Researcher: The target is the putative HNH nuclease YajD from Clostridium: MGNRRMMECKSKNCYELTRNESGYCDLHLEEFETKEKERRKRFIERYNKENKYNKFYGSQKWKRLREYVLCRDNYLCQDCLKNNVIKEATEVHHIEKIRLAWDKRYDPDNCISLCSECHKKRDYEKR

The starting nanobody is: EVQLVESGGGVVQPGGSLRLSCAASGFTFSESTLYWYRQAAGIERELIAAIIDNGQTAYVDSVKGRFTISRDNSENTMYLQMNSLRAEDTGLYYCARRNRRRWPDWLTVSASISWGQGTLVTVSS

Predicted complex (target, then binder):
Amino acid sequence: MGNRRMMECKSKNCYELTRNESGYCDLHLEEFETKEKERRKRFIERYNKENKYNKFYGSQKWKRLREYVLCRDNYLCQDCLKNNVIKEATEVHHIEKIRLAWDKRYDPDNCISLCSECHKKRDYEKR
Amino acid sequence: EVQLVESGGGVVQPGGSLRLSCAASGFTFSESTLYWYRQAAGIERELIAAIIDNGQTAYVDSVKGRFTISRDNSENTMYLQMNSLRAEDTGLYYCARRNRRRWPDWLTVSASISWGQGTLVTVSS
């Protein structure tokens, strides 16, 4: 008795009724399989992309580069320093986003030390 | 061996002036960035001024215009000229230097901080 409710097929311009869990009638199961394949592919691609960045920022190599950049920048926010204002740096910011320039993720010339406020300001301006 | 020795602290009235000195040894002074910190009772140390190896100086807003950091590379000595002193400037003043080291597996530098023992500045009526 756990039968699914009848519903209209989800395929465009199809008005067949179905009890299939997919919401597609038997004539359009191939369309369902195709769309599910595409949906799974997009989800996996997004997950792997985000996981790649999380792995990068957690890596020992990044932590060593971050410390190098802080030492190079005298542990001072470089944007505040342009105005002769001292603020301790708490962040190392990628000048070009690593999402756009993955090959520059370990380039110290693509890194700058910033305080929290200046880091947020640069993130906002970059979108 | 890095050594930093502060001097010049004392008791001064509001509006008065003091000049602090930091005698340094054990590192290449002219190539170093040097810092002044202060610590009021019950508060963590705060960075108040820095002098960069290229000669640039920078200050927190609360002391900017009143304090001047300088150094004399021939004497390996850093100075803090404090003018228009206020009661809230009371505290223990430290000079500091960040030490660097190089990691063998790729070009990485990490810093630790070398501190002086501090010199006490009291601003009171």
């Amino acid at each position: 008795m756990g039968n699914r409710r009848m519903m209209e097929c989800k395929s465009k311009n199809c008005y067949e009724l179905t009890r299939n869990e997919s919401g597609y009638c038997d004539l359009h199961l191939e369309e369902f399989e195709t769309k599910e394949k595409e949906r799974r592919k997009r989800f996996i691609e997004r997950y792997n992309k985000e996981n790649k960045y999380n792995k990068f920022y957690g890596s020992q190599k990044w932590k060593r580069l971050r410390e190098y950049v802080l030492c190079r920048d005298n542990y001072l926010c470089q944007d505040c320093l342009k105005n002769n204002v001292i603020k301790e740096a708490t962040e190392v910011h990628h000048i070009e986003k690593i999402r756009l320039a993955w090959d520059k993720r370990y380039d110290p010339d693509n890194c700058i030390s910033l305080c929290s406020e200046c880091h947020k300001k640069r993130d906002y301006e970059k979108r | 061996e890095v050594q930093l020795v502060e001097s010049g602290g004392g008791v001064v009235q509001p509006g008065g002036s003091l000049r602090l000195s930091c005698a340094a040894s054990g590192f290449t002074f002219s190539e170093s960035t040097l810092y002044w910190y202060r610590q009021a009772a019950g508060i963590e140390r705060e960075l108040i001024a820095a002098i960069i190896d290229n000669g640039q100086t920078a200050y927190v807003d609360s002391v900017k215009g009143r304090f001047t950091i300088s150094r004399d590379n021939s004497e390996n000595t850093m100075y803090l000229q404090m003018n228009s002193l206020r009661a809230e400037d009371t505290g223990l003043y430290y000079c500091a230097r960040r030490n660097r080291r190089r990691w063998p597996d790729w070009l990485t530098v990490s810093a630790s901080i070398s501190w002086g023992q501090g010199t006490l500045v009291t601003v009171s009526s």

Modeller: All structures and binding effects here are model predictions, so experiments might show something different.

Researcher: Numbering sequentially along each chain, what do the binder's CDR3 swaps Arg100→Ile and Ser110→Tyr do?

Modeller: The start has no reliable placement on the target, so its contacts are unknown. This candidate ranks better and becomes the reference. Ile100 rests against target Cys71, while Tyr110 finds no lasting partner. The nonpolar contact may help, but neither swap is tested alone.

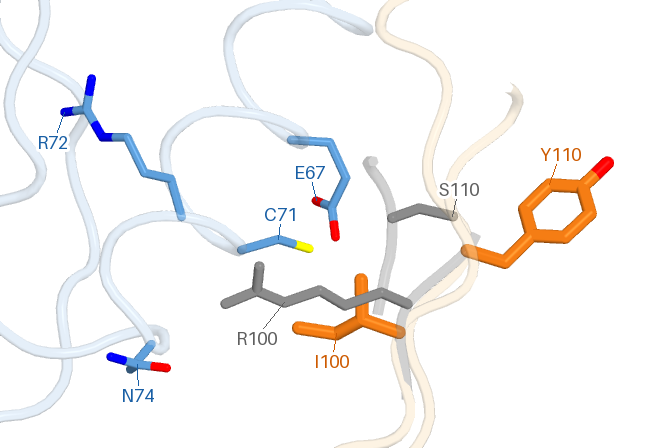
Arg100→Ile and Ser110→Tyr near target Glu67, Cys71, Arg72 and Asn74, with old side chains gray, new ones orange and target residues blue. Throughout, dashed lines are the polar contacts of just the one model drawn; the text follows the consensus of the predictions, so the two can differ.

Researcher: What about Thr57→Val in CDR2 with Leu107→Ile in CDR3?

Modeller: Thr57 grazes target Asn84, and Leu107 lies against target Leu65 and Tyr68. Computed binding is about level, so the reference stays. Val57 still grazes Asn84, while Ile107 shifts to target Arg64, perhaps an even trade along that helix.

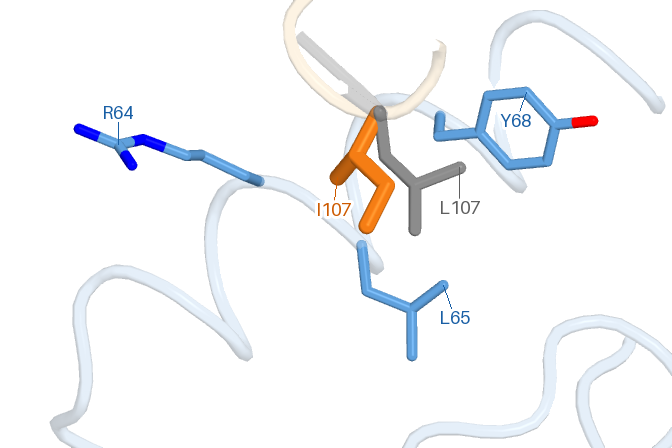
Leu107→Ile beside target Arg64, Leu65 and Tyr68.

Researcher: And Ala58→Tyr in CDR2 with Val109→Arg in CDR3?

Modeller: Ala58 meets target loop residues Asn84 and Ile86, and Val109 meets target helix residues Glu67, Tyr68 and Cys71. The candidate ranks far worse and is dropped. It has no dependable binding position, possibly because one or both larger side chains cannot fit.

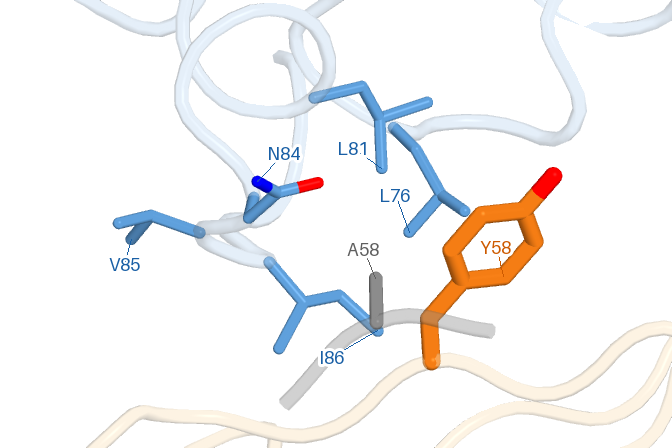
Ala58→Tyr near target Asn84, Val85 and Ile86.

Researcher: How do Ile100→Arg and Arg102→Ile fare in CDR3?

Modeller: Ile100 touches target Cys71, and Arg102 touches target Tyr68. Computed binding goes up, and both swaps are kept. Arg100 retains the Cys71 contact and hydrogen-bonds to the backbone of target Cys71 and Arg72, while Ile102 covers both Tyr68 and Cys71. Binder Trp106 gains target Lys61 and Arg64, although binder Thr33 and Tyr35 lose hydrogen bonds to target Asn74. A hydrogen-bond donor at 100 and a hydrophobic group at 102 seem to suit this helix together.

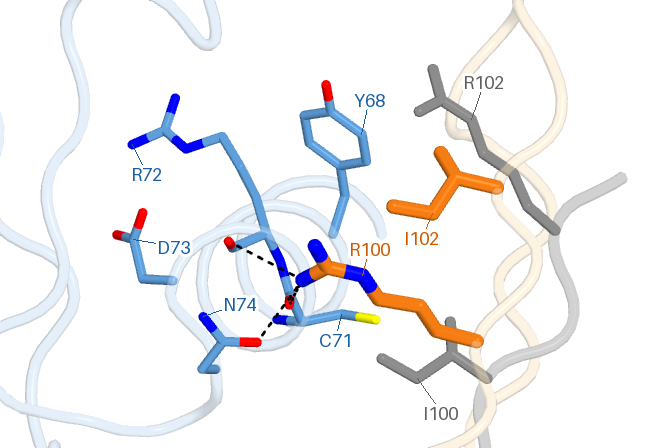
Ile100→Arg and Arg102→Ile by target Tyr68, Cys71 and Arg72.

Researcher: What does Tyr59→Phe do in CDR2?

Modeller: Tyr59 forms backbone-to-backbone hydrogen bonds with target Asn84 and Ile86. The ranking hardly moves, so tyrosine stays. Phe59 keeps those bonds, which need no side-chain hydroxyl. Elsewhere, binder Tyr35 regains its bond to target Asn74, and binder Ile102 loses target Cys71.

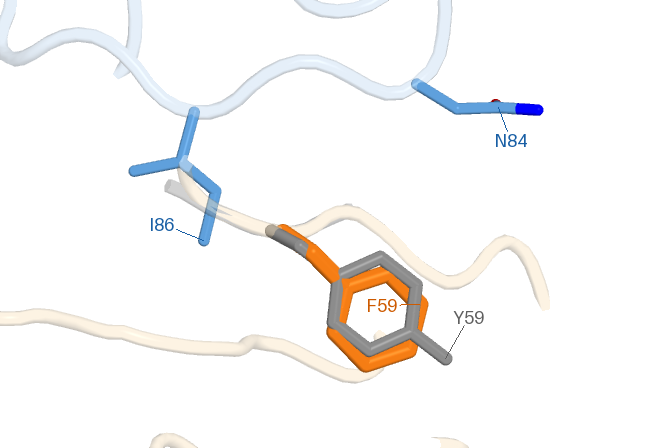
Tyr59→Phe alongside target Asn84 and Ile86.

Researcher: Suppose Thr33→Asn in CDR1 comes with Thr57→Arg and Val109→Pro?

Modeller: Thr33 contacts target Asn74, Thr57 skims target Asn84, and Val109 sits on target Tyr68 and Cys71. This candidate is predicted to bind far worse and is discarded. No trustworthy arrangement of the complex emerges. Proline might distort CDR3, but the other swaps could also be responsible.

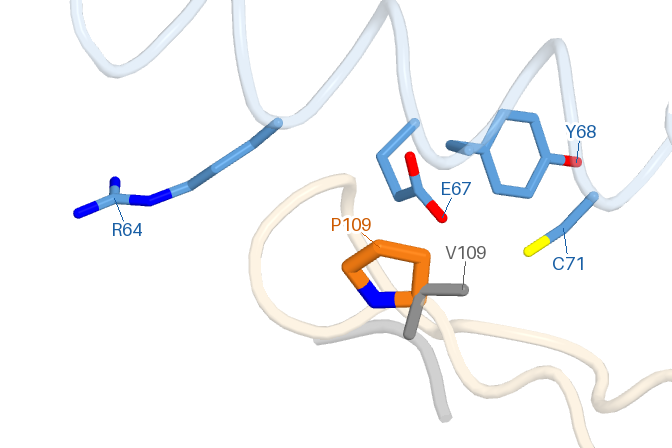
Val109→Pro near target Glu67, Tyr68 and Cys71.

Researcher: And Tyr35→Phe alone, in CDR1?

Modeller: Tyr35 only brushes target Asn74. The swap is predicted to strengthen binding and joins the reference. Phe35 settles against Asn74, although binder Ala58 loses target Ile86 and binder Ile102 loses target Cys71. Removing a hydroxyl that no longer bonds to the target plausibly makes the ring cheaper to bury.

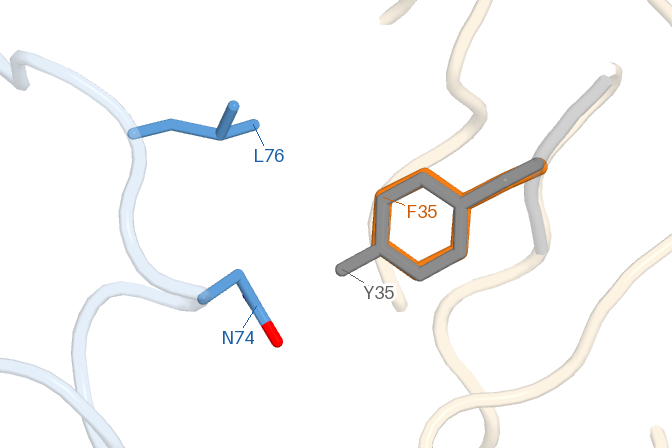
Tyr35→Phe beside target Asn74 and Leu76.

Researcher: What happens with Phe35→Val and Leu107→Val?

Modeller: Phe35 leans on target Asn74, and Leu107 on target Arg64 and Leu65. Computed binding goes down sharply, so neither is kept. Val35 has no stable contact, and Val107 scarcely reaches Arg64. Other contacts rearrange, with binder Arg98 leaving target Tyr75 and bonding to the Asn74 backbone. The shorter side chains probably leave gaps.

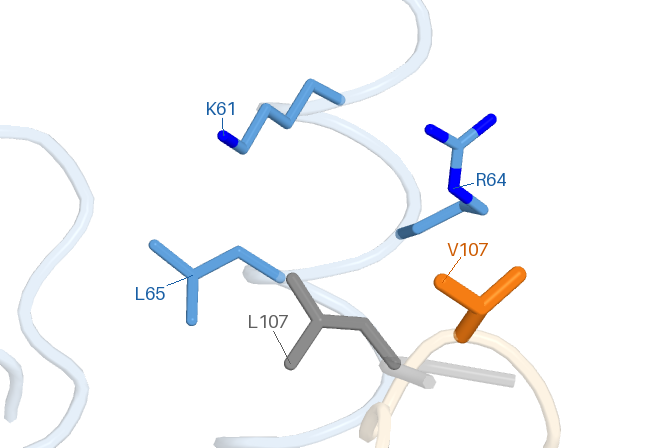
Leu107→Val near target Lys61, Arg64 and Leu65.

Researcher: How about Ala50→Met and Thr57→Gln in CDR2?

Modeller: Ala50 lightly touches target Ile86, and the Thr57 backbone now hydrogen-bonds to target Asn84. The pair comes out behind in the prediction and is set aside. Met50 reaches target Leu76, Leu81 and Ile86, but Gln57 lacks the hydrogen bond, and binder Ile52 and Gln56 lose Leu81. Methionine may gain its contacts by displacing its neighbours.

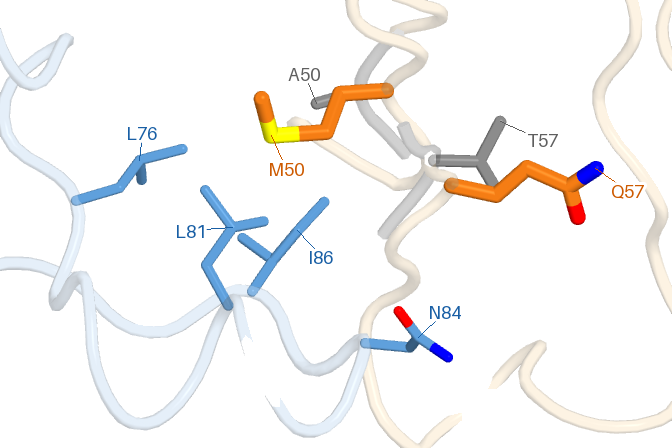
Ala50→Met and Thr57→Gln among target Leu76, Leu81, Asn84 and Ile86.

Researcher: What of Thr57→Tyr with Arg100→Lys?

Modeller: Thr57 has that bond to target Asn84, while Arg100 touches target Cys71 and bonds to its backbone. They rank about the same, leaving the reference unchanged. Tyr57 loses the bond, but Lys100 keeps both Cys71 interactions and adds a hydrogen bond to target Asn74. Another long, positive donor apparently can stand in for arginine.

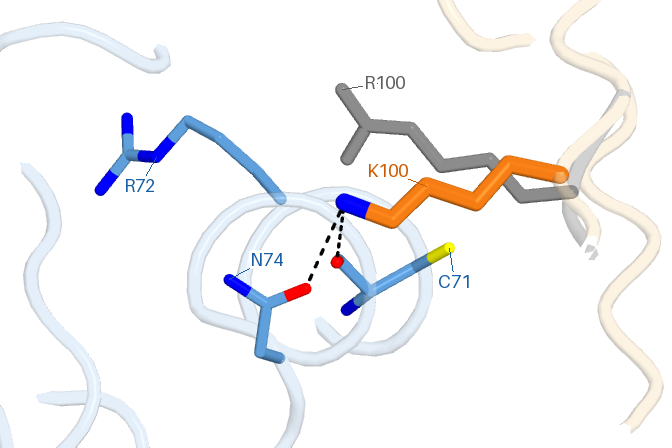
Arg100→Lys by target Cys71, Arg72 and Asn74.

Researcher: And Arg100→Glu with Val109→Met?

Modeller: Arg100 bonds to the target's Cys71 backbone, and Val109 contacts target Glu67, Tyr68 and Cys71. The pair is predicted to weaken binding and is not kept. Met109 has the same partners, while Glu100 merely grazes target Cys71 and Asn74. Glutamate cannot donate a hydrogen bond to a backbone carbonyl, a likely cause, though methionine's bulk may contribute.

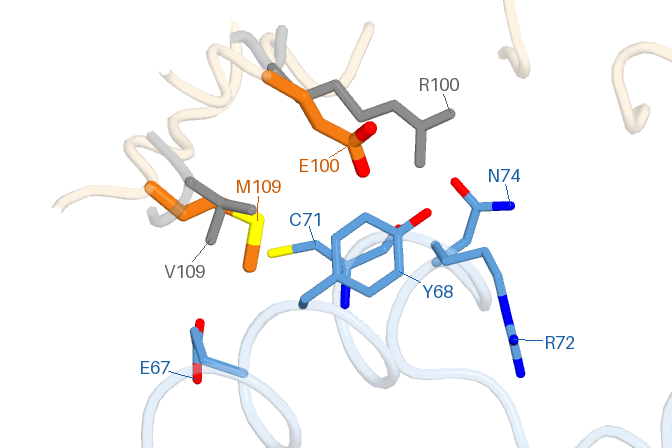
Val109→Met and Arg100→Glu near target Glu67, Tyr68, Cys71 and Asn74.

Researcher: What do Phe35→Lys and Arg100→Met give?

Modeller: Phe35 rests on target Asn74, and Arg100 has its bond to target Cys71. The candidate comes out far behind in the prediction, so the reference holds. Lys35 bonds to the Asn74 backbone, while Met100 touches Cys71 without bonding. Contacts with target Asn84 also reshuffle. Partly burying a charge at 35 and losing the donor at 100 could both be costly.

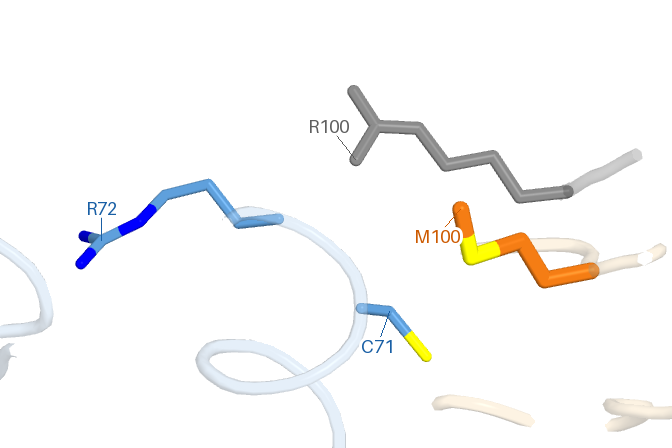
Arg100→Met beside target Cys71 and Arg72.

Researcher: What about Ile52→Leu alone, in CDR2?

Modeller: Ile52 sits against target Leu81. Computed binding is essentially unchanged, and the swap is not adopted. Leu52 meets the same residue, with some reshuffling around target Asn84 to Ile86, suggesting that either hydrophobic shape fits.

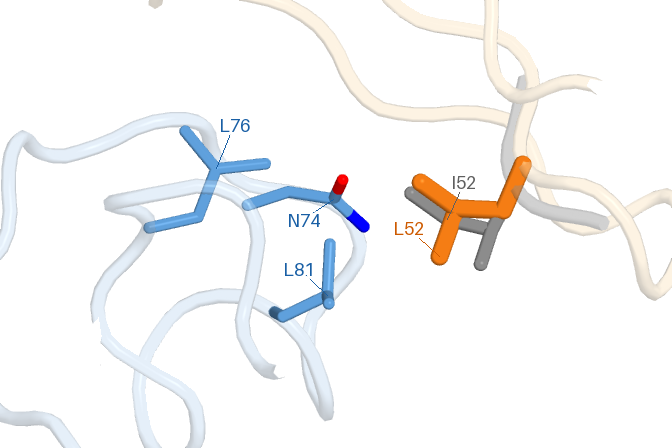
Ile52→Leu near target Asn74, Leu76 and Leu81.

Researcher: And Ile52→Leu together with Arg98→Phe and Trp103→Ser in CDR3?

Modeller: Ile52 contacts target Leu81, Arg98 contacts target Tyr75, and Trp103 has no consistent partner. This candidate is predicted to bind better and becomes the reference. Leu52 keeps Leu81, Phe98 spans target Asn74 and Tyr75, and Ser103 remains unengaged. Binder Arg100 adds a bond to Asn74, and binder Ile102 regains target Cys71. Since Leu52 alone is neutral, the new ring is a plausible cause, but its effect cannot be separated from Ser103's.

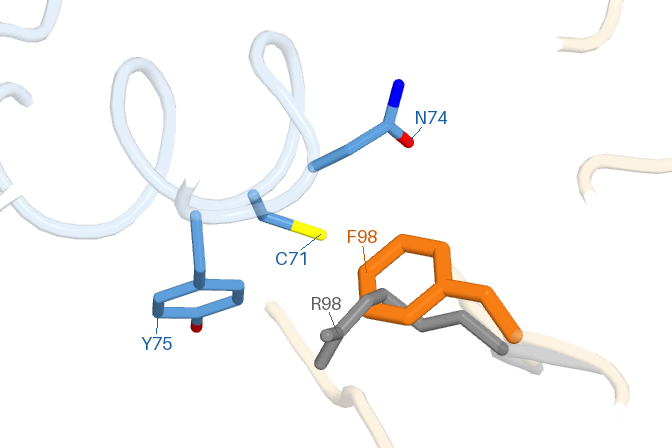
Arg98→Phe by target Cys71, Asn74 and Tyr75.

Researcher: How do Gln56→Val in CDR2 and Trp106→Gln in CDR3 fare?

Modeller: Gln56 bonds to the target's Leu81 backbone, and Trp106 lies across target Arg64, Leu65 and Tyr68. The prediction is roughly a tie, so the reference stands. Val56 just brushes target Asn84, and Gln106 hardly reaches Tyr68. The contacts do not explain why these losses cost so little.

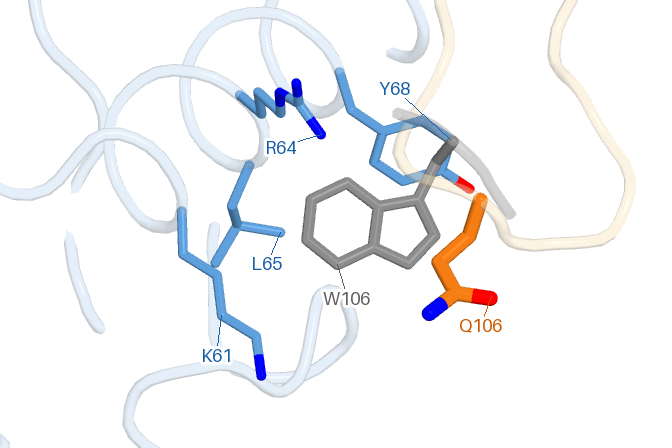
Trp106→Gln near target Arg64, Leu65 and Tyr68.

Researcher: Which design ranks best overall?

Modeller: The one carrying Tyr35→Phe, Ile52→Leu, Arg98→Phe, Arg102→Ile, Trp103→Ser and Ser110→Tyr, with Arg100 restored. It ranks far better than the start, and its interface is predicted with moderate confidence.

Its sequence is: EVQLVESGGGVVQPGGSLRLSCAASGFTFSESTLFWYRQAAGIERELIAAILDNGQTAYVDSVKGRFTISRDNSENTMYLQMNSLRAEDTGLYYCARFNRRISPDWLTVYASISWGQGTLVTVSS

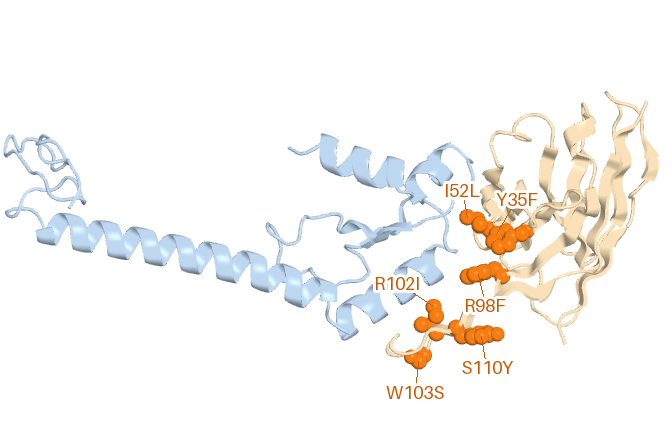
The final complex, with the target pale blue, the binder pale orange and side chains that differ from the start as orange spheres.

Researcher: What does this target want from a binder?

Modeller: The predictions favor covering the target helix at Tyr68 and Cys71 with compact hydrophobic side chains, like binder Ile102 and Val109. Beside them, they favor arginine or lysine at binder position 100, bonding to the target backbone. They also favor phenylalanine at 98, against target Asn74 and Tyr75, and at 35. Only Phe35's gain is isolated by a single swap, although it is not among the final design's main contacts.

Along the target loop, binder Tyr59 pairs through its backbone with Asn84 and Ile86, supported by binder Ala58 and framework Leu47, Val60 and Lys64. Leucine or isoleucine at binder position 52 covers target Leu81.

The predictions disfavor candidates with bulk at binder positions 50 or 58, valine or lysine at 35, valine at 107, glutamate or methionine at 100, or arginine, proline or methionine at 109. Each of those warnings comes from combined swaps, so the individual blame remains uncertain.